Side-chain replacements in a minibinder against an Actinotalea stress protein

A glutamate on one helix of the target, a stress protein from Actinotalea, places a negative charge in a largely nonpolar patch of valine, alanine, proline and leucine. The binder is a 70-residue helical miniprotein that meets this patch mainly with its second and third helices. All structures and binding effects described here are computed estimates, and only experiments could confirm them.

Target sequence: MSAQIIHVVLVRWAATAAPDVVARFDAAARVVRETIPGVLEVAHGPSVSVENLEQGYDYALHVRFADAAARDAYLPHPSHVPLAELIVANAETFVVFDLAVGDAS

Starting binder sequence: SERIAEEYKKRFEEFAEQLPEDKRKKYEKIVEYFVQRIERAVERNPGISEETIRGWWQGLLDYLKEKFSQ

The predicted pose of the binder on its target:
């Protein structure tokens, strides 16, 4: 049985980020969801935490994959390239964290 | 997949020669990042078809040519 993968990206937008970066991000994320095999869920948005513990990260992307192979194929996928570049071009910093789920029980 | 990678790496290098130096450095970092992702996906998933692998390489090349042509 293959575990699902949750791919989490936390982003701190640069002060110089394009004013429409979030709108462009949303459009690119929808393309990812619609076209890349094995992508089960895509969610993204600003922090709504009430704990004041974001450490300066103000935006998140969450992608759930059917398995590790789907995650591996996503990373180079042509539909993912524009999404990833929006982060690279507009983030001051970002972190990536992947976890396996679905086999814990 | 090694032949496909060599074909595309040459094409990436040829396009890089057309770019001004400041754009070339940014371009080459992006190429290196995604090349590594393609090669790792192939290494971890040996059953992937050549058609799929070629699509990854061609899609990256097409995107970068459009992005860096202006």
């Amino acid at each position: 049985m293959s575990a699902q993968i949750i791919h989490v990206v936390l982003v701190r937008w640069a002060a110089t980020a394009a004013p429409d970066v979030v709108a462009r991000f949303d459009a690119a994320a929808r393309v990812v969801r619609e076209t890349i095999p094995g992508v089960l869920e895509v969610a993204h948005g600003p922090s709504v935490s009430v704990e004041n513990l974001e450490q300066g990260y103000d935006y998140a992307l969450h992608v759930r994959f059917a398995d590790a192979a789907a995650r591996d194929a996503y990373l180079p996928h042509p539909s993912h390239v524009p999404l990833a570049e929006l982060i690279v071009a507009n983030a001051e910093t970002f972190v990536v964290f992947d976890l396996a789920v679905g086999d814990a029980s | 997949s090694e032949r496909i990678a060599e074909e595309y790496k040459k094409r990436f290098e040829e396009f890089a020669e057309q770019l001004p130096e400041d754009k070339r450095k940014k371009y080459e970092k992006i190429v290196e990042y995604f090349v590594q992702r393609i090669e790792r996906a192939v290494e971890r998933n040996p059953g992937i078809s050549e058609e799929t692998i070629r699509g990854w390489w061609q899609g990256l090349l097409d995107y970068l040519k459009e992005k860096f042509s202006q």

The glutamate is target E85, which initially forms a hydrogen bond with binder Y63 and a salt bridge with binder K67. Binder F34, R37, I38 and W56 cover the nonpolar stretch around target L75, P76 and V81, while binder R44 and N45 engage target D72. Each step makes one or more replacements in the binder and is compared with the best design so far.

Step 1 makes the replacement F34→M, and predicted affinity rises sharply. On the binder's second helix, the phenylalanine lay against target V81 and A84, whereas methionine lies against V81 and the loop residue P76. A flexible nonpolar chain may fit between helix and loop better than a rigid ring. Although binder N45 loses its hydrogen bond to target D72, M34 is carried forward.

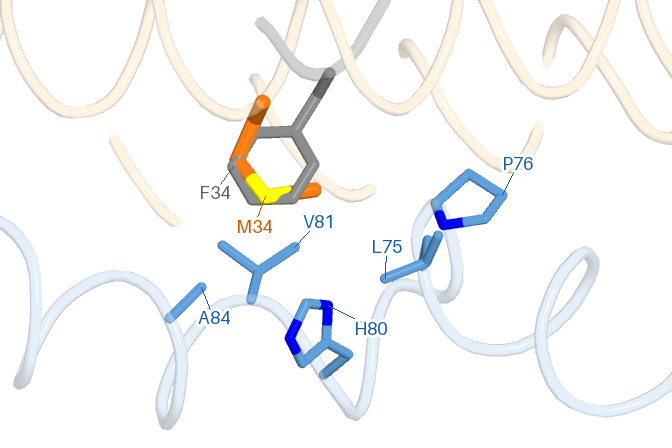
F34→M near target L75, P76, H80, V81 and A84, with the old side chain in gray, the new one in orange and target residues in blue. Throughout, dashed lines are the polar contacts of just the one model drawn; a bond that most other predictions lack is treated as absent in the text.

In step 2, I30→Y is strongly disfavored by the calculation. The isoleucine, also on the second helix, rests against target E85. With tyrosine there, the model cannot place the binder reliably, possibly because the ring is too bulky for the space. I30 stays.

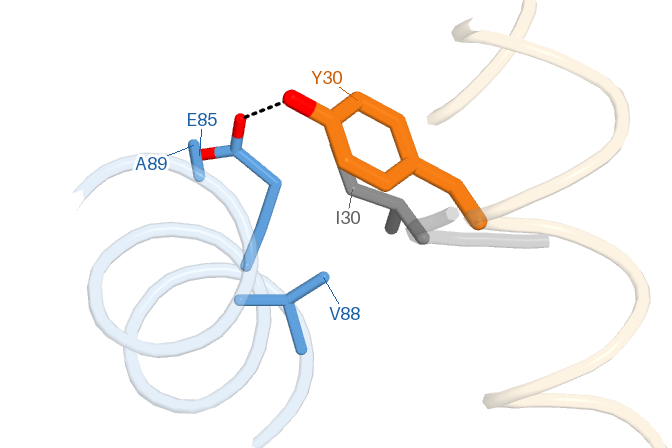
I30→Y beside target E85, V88 and A89.

Step 3, Y33→A, is predicted to be severely damaging. The tyrosine spans target A84, V88 and the strand residue F94, and the alanine variant has no dependable binding geometry. A methyl group presumably leaves this hydrophobic surface uncovered, and Y33 is retained.

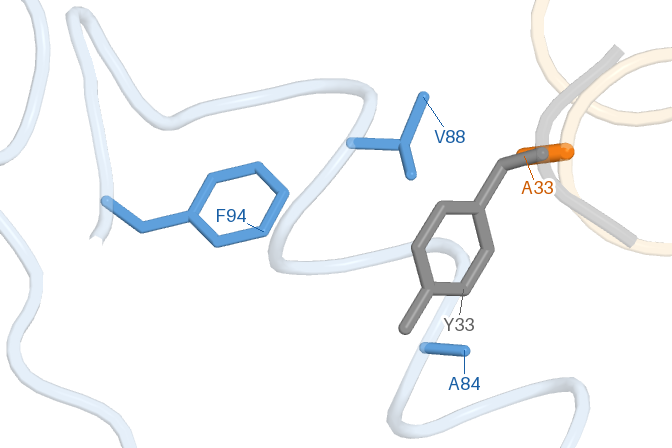
Y33→A with target A84, V88 and F94.

The replacement in step 4, E6→R, is predicted to be tolerated, with essentially no change. Neither side chain makes lasting contact with the target from this position on the first helix, which probably explains why reversing the charge matters so little. It is not adopted.

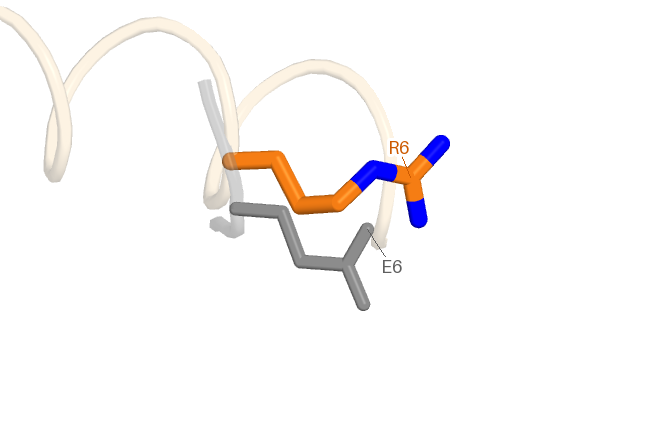
E6→R, with no target residue near enough to be drawn.

Step 5 combines Y33→K + R37→W + Y63→F and is far inferior by the score. The original side chains cover target A84, V88 and F94 from position 33, L75 from position 37, and V81, P82 and E85 from position 63. The variant yields no trustworthy complex and is dropped. Losing the ring at 33 is a plausible cause, given step 3, but the effects cannot be separated.

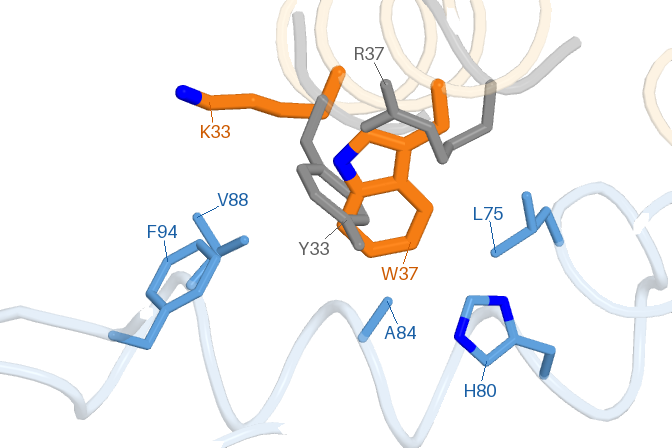
R37→W and Y33→K near target L75, H80, A84, V88 and F94.

With G59→L + Y63→K + K67→R in step 6, predicted affinity falls steeply. All lie on the third helix, where G59 grazes target P78, Y63 covers V81, P82 and E85, and K67 pairs with E85. No clear binding mode emerges, and the set is discarded. Leucine may crowd the space left by glycine, or lysine may be a poor substitute for the ring.

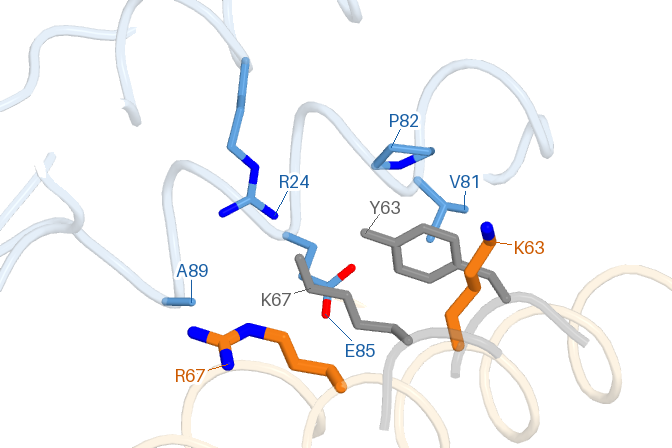
Y63→K and K67→R near target R24, V81, P82, E85 and A89.

Step 7 tests Y63→S alone, which the calculation heavily disfavors. Serine keeps a hydroxyl but lacks the ring that lay over target V81 and P82 and carried the hydroxyl out to E85. The binder's placement becomes uncertain, suggesting that this position needs bulk and reach. Y63 stays.

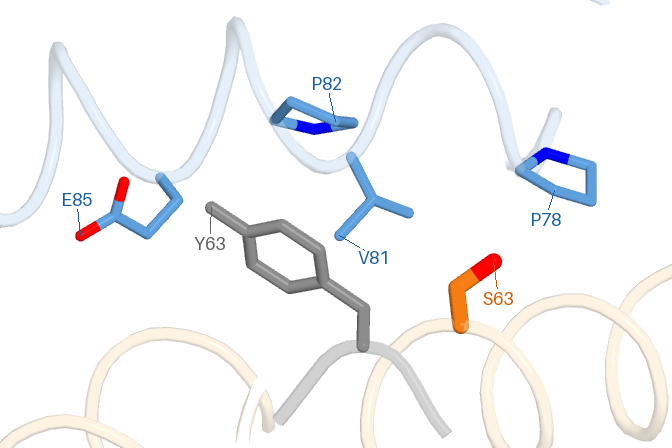
Y63→S with target P78, V81, P82 and E85.

In step 8, I30→V + M34→Q + R37→P is inferior by the score. Valine still meets target E85 and proline meets L75 and P76, but glutamine only skims L75, H80, V81 and A84. Binder Y33 also loses target A84, while new contacts form at target D72 and A73. A polar amide on a nonpolar surface and a proline within a helix are both possible liabilities. None is kept.

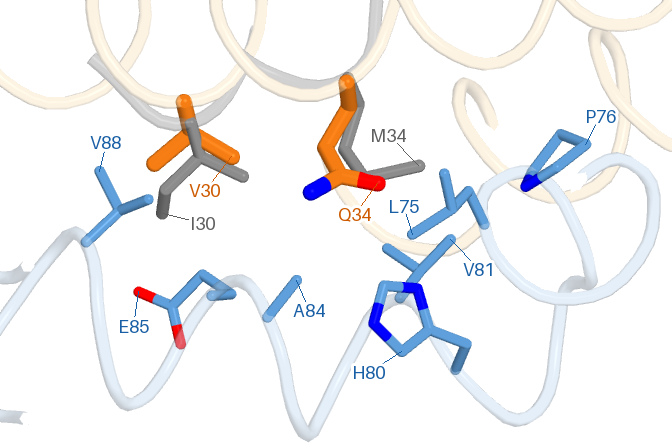
M34→Q and I30→V near target L75, P76, H80, V81, A84, E85 and V88.

Step 9, I30→V + R37→W + W56→M, is predicted to be highly damaging. These positions had contacted target E85, L75 and P76, respectively, and the variant cannot be positioned with confidence. Tryptophan at 37 also appeared in step 5 and may be too large, although removing the W56 ring from target P76 could equally be responsible. The set is rejected.

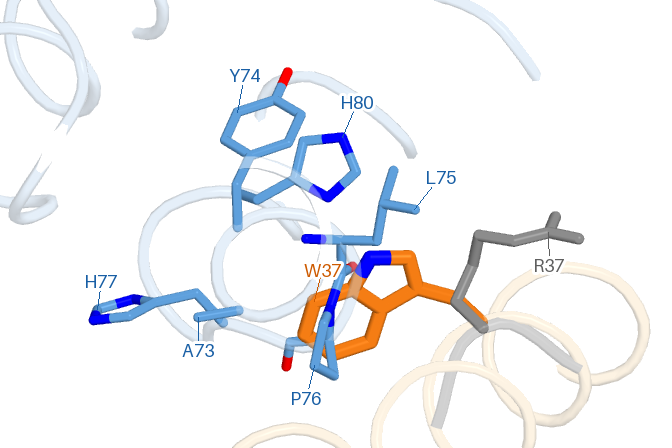
R37→W, with the variant laid onto the earlier design's pose, near target A73, Y74, L75, P76, H77 and H80.

Step 10 makes K67→R on its own, and predicted affinity rises. Arginine preserves the salt bridge to target E85 and now also lies against that residue, while binder K26 gains contact with target A89. The broad guanidinium group may engage the glutamate more fully, even though the like charge of target R24 remains close. R67 is carried forward, and it seems unlikely to have caused the loss in step 6 by itself.

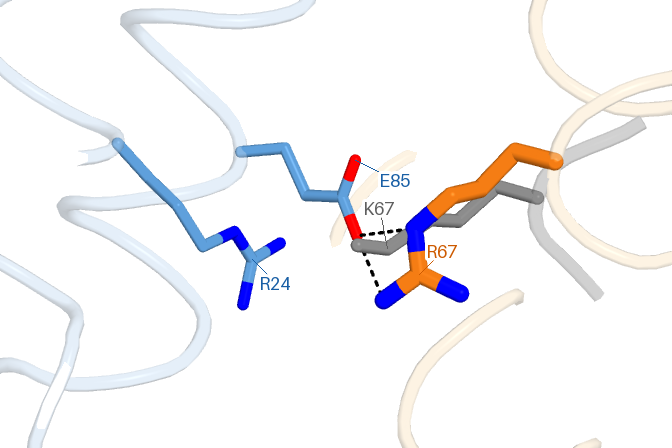
K67→R with target R24 and E85.

In step 11, the pair M34→A + I38→M is far inferior by the score. Methionine at 38 maintains contact with target P76, but alanine at 34 hardly reaches P76 and V81, and binder Y63 loses its packing against target E85. A gap at position 34 is a likely explanation, though it is not tested separately. M34 and I38 remain.

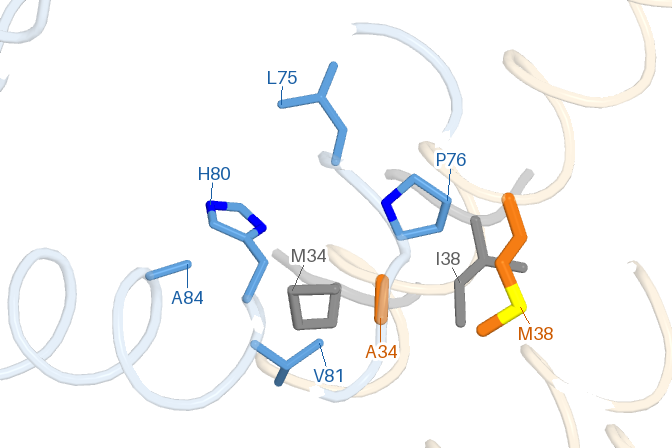
M34→A and I38→M near target L75, P76, H80, V81 and A84.

Step 12 introduces E28→N + Y63→F, which the calculation favors. Position 28 has no persistent target contact before or after. Phenylalanine at 63 still covers target V81, P82 and E85 without the hydrogen bond, so the hydroxyl appears dispensable. Binder I30 gains target A84, while binder K26 and R67 lose their packing on target A89 and E85. These contacts do not clearly explain the gain, and both replacements go forward with neither singled out.

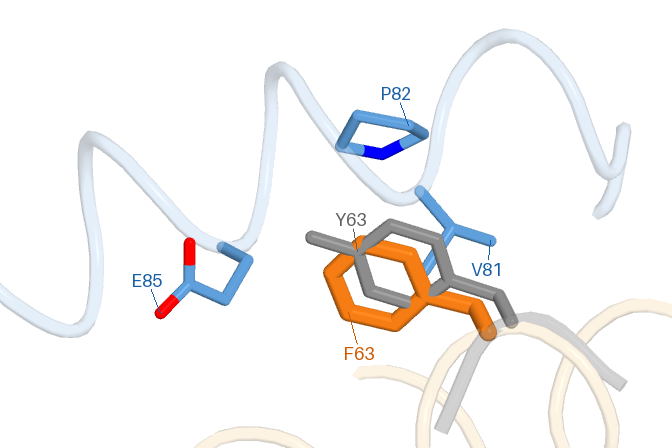
Y63→F with target V81, P82 and E85.

For M34→I + A41→S + F63→H in step 13, predicted affinity falls substantially. Isoleucine keeps target V81 but loses P76. Serine adds a hydrogen bond to the backbone of target D72, and histidine adds one to E85 while no longer packing against it. The new polar bonds apparently do not compensate for reduced nonpolar coverage, and the set is dropped.

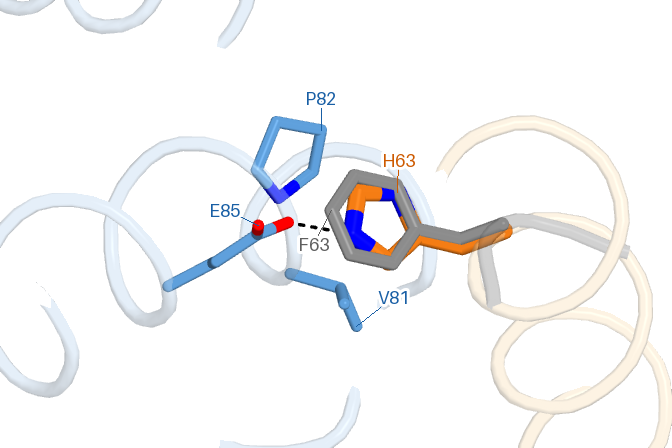
F63→H with target V81, P82 and E85.

Step 14, I30→L + R37→L + F68→Y, is predicted to be advantageous. Leucine at 30 retains target A84 and E85, and leucine at 37 offers target L75 an uncharged hydrocarbon partner. Position 68, near the end of the third helix, previously had no stable contact and now hydrogen-bonds to target E85. Any of these could contribute, and all are carried forward.

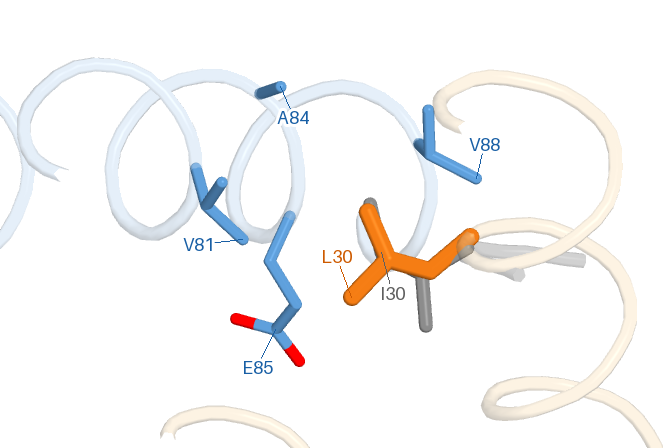
I30→L beside target V81, A84, E85 and V88.

In step 15, E14→A leaves predicted affinity about level. Like position 6, this site on the first helix forms no consistent contact with the target in either version, so its charge seems to contribute little. E14 is retained.

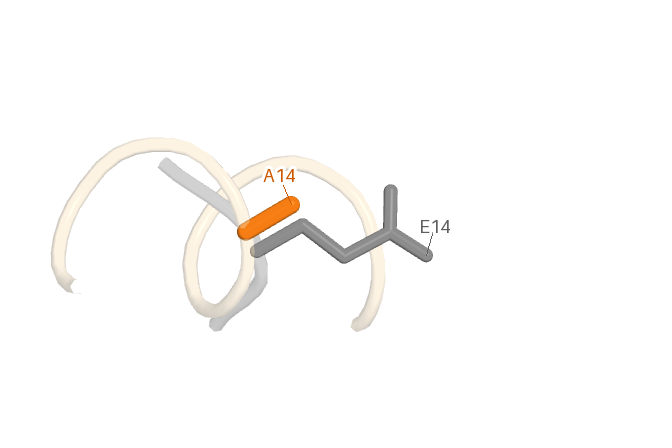
E14→A, with no target residue within drawing range.

Step 16 makes L37→Y, which is superior by the score. Leucine contacted only target L75, whereas tyrosine extends over P76 as well, and aromatic rings often stack well on proline. Binder K26 gains a hydrogen bond to the backbone of target A89 and binder A41 meets target D72, although binder Y33 loses target A84 and binder R44 nears the like charge of target R71. The wider coverage probably explains the gain, and Y37 is adopted.

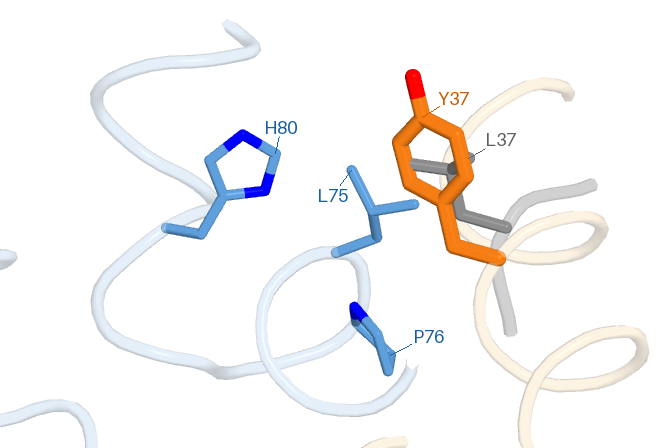
L37→Y with target L75, P76 and H80.

Y37→F, in step 17, is predicted to be tolerated, with no appreciable change. Phenylalanine covers target L75 and P76 just as tyrosine does, suggesting that the ring supplies the benefit and the hydroxyl adds little. Y37 stays.

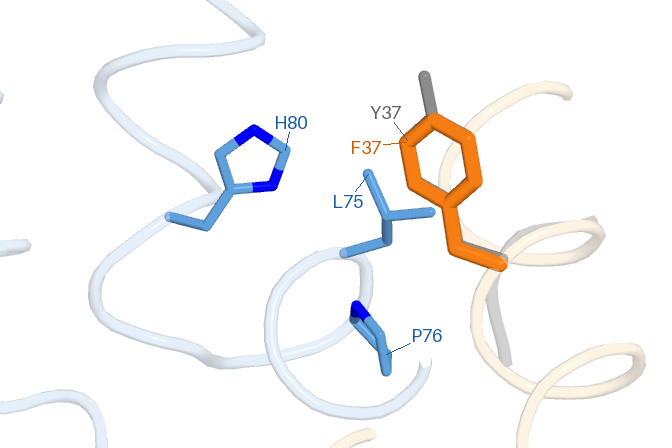
Y37→F with target L75, P76 and H80.

Step 18 tests F63→M, and the calculation disfavors it. Methionine keeps target V81 and P82 but loses E85. Binder Y68 also loses its hydrogen bond to that glutamate, while binder R67 gains target P82. The flat phenyl ring may support the arrangement around target E85 better than a flexible chain, and F63 remains.

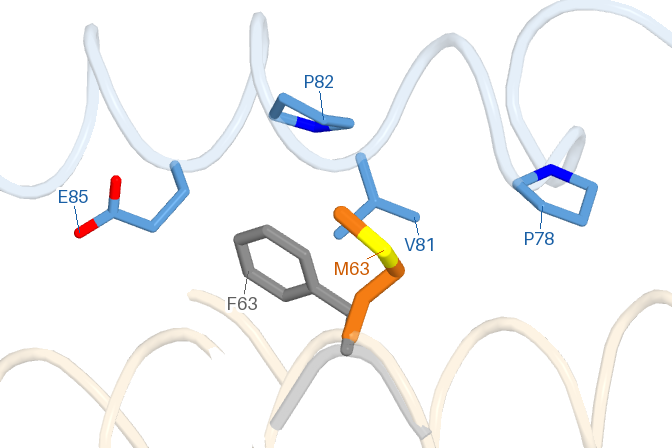
F63→M with target P78, V81, P82 and E85.

In step 19, Y33→H + I38→L + R44→W is predicted to be damaging. Histidine still meets target V88 and F94, and leucine still meets P76. Tryptophan lies against target D72 and L75 but gives up the salt bridge to D72. Binder N45 gains hydrogen bonds to the backbone of target D72 and A73, while binder K26 loses target A89. The missing salt bridge or the smaller, more polar ring at 33 could account for the decline, and the set is not kept.

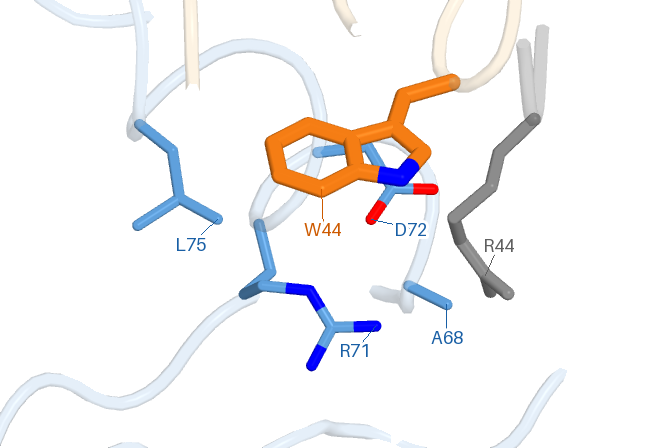
R44→W near target A68, R71, D72 and L75.

The best design overall is that of step 16, which differs from the start by E28→N + I30→L + F34→M + R37→Y + Y63→F + K67→R + F68→Y. It is far superior to the start by the score, and its interface is modelled with confidence.

Final binder sequence: SERIAEEYKKRFEEFAEQLPEDKRKKYNKLVEYMVQYIERAVERNPGISEETIRGWWQGLLDFLKERYSQ

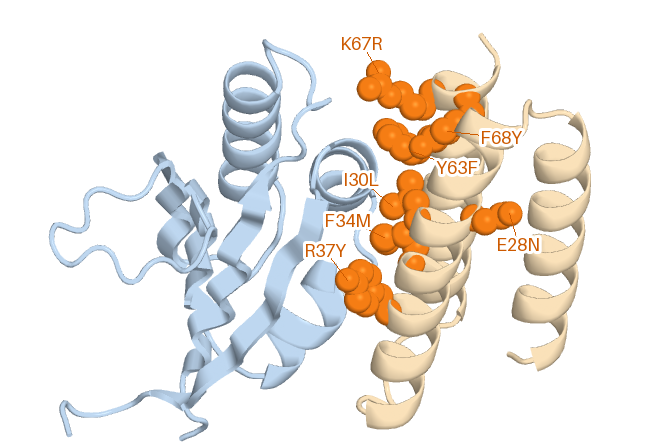
The final complex, with the target in pale blue, the binder in pale orange and side chains that differ from the start as orange spheres.

For this target, the predictions favor broad nonpolar coverage with polar partners for its acidic residues. On the binder's second helix, they favor tyrosine at 33 over target V88 and F94, methionine at 34 between target P76 and V81, and tyrosine or phenylalanine at 37 over target L75 and P76. A medium aliphatic side chain suits position 30, beside target A84 and E85. Binder I38 and W56 complete the cover of target P76, though neither was varied alone.

On the third helix, the predictions favor a phenyl ring at 63 over target V81, P82 and E85, and arginine at 67 for the salt bridge to E85. Binder Y68 adds a hydrogen bond to the same glutamate, and binder R44 and N45 pair with target D72, although their individual contributions are untested. Positions 6 and 14 appear permissive.

The calculations argue against alanine at 33, serine or methionine at 63, and tyrosine at 30. On weaker evidence from combined replacements, they also discourage small, polar or branched side chains at 34, tryptophan or proline at 37, and giving up nonpolar packing for extra hydrogen bonds.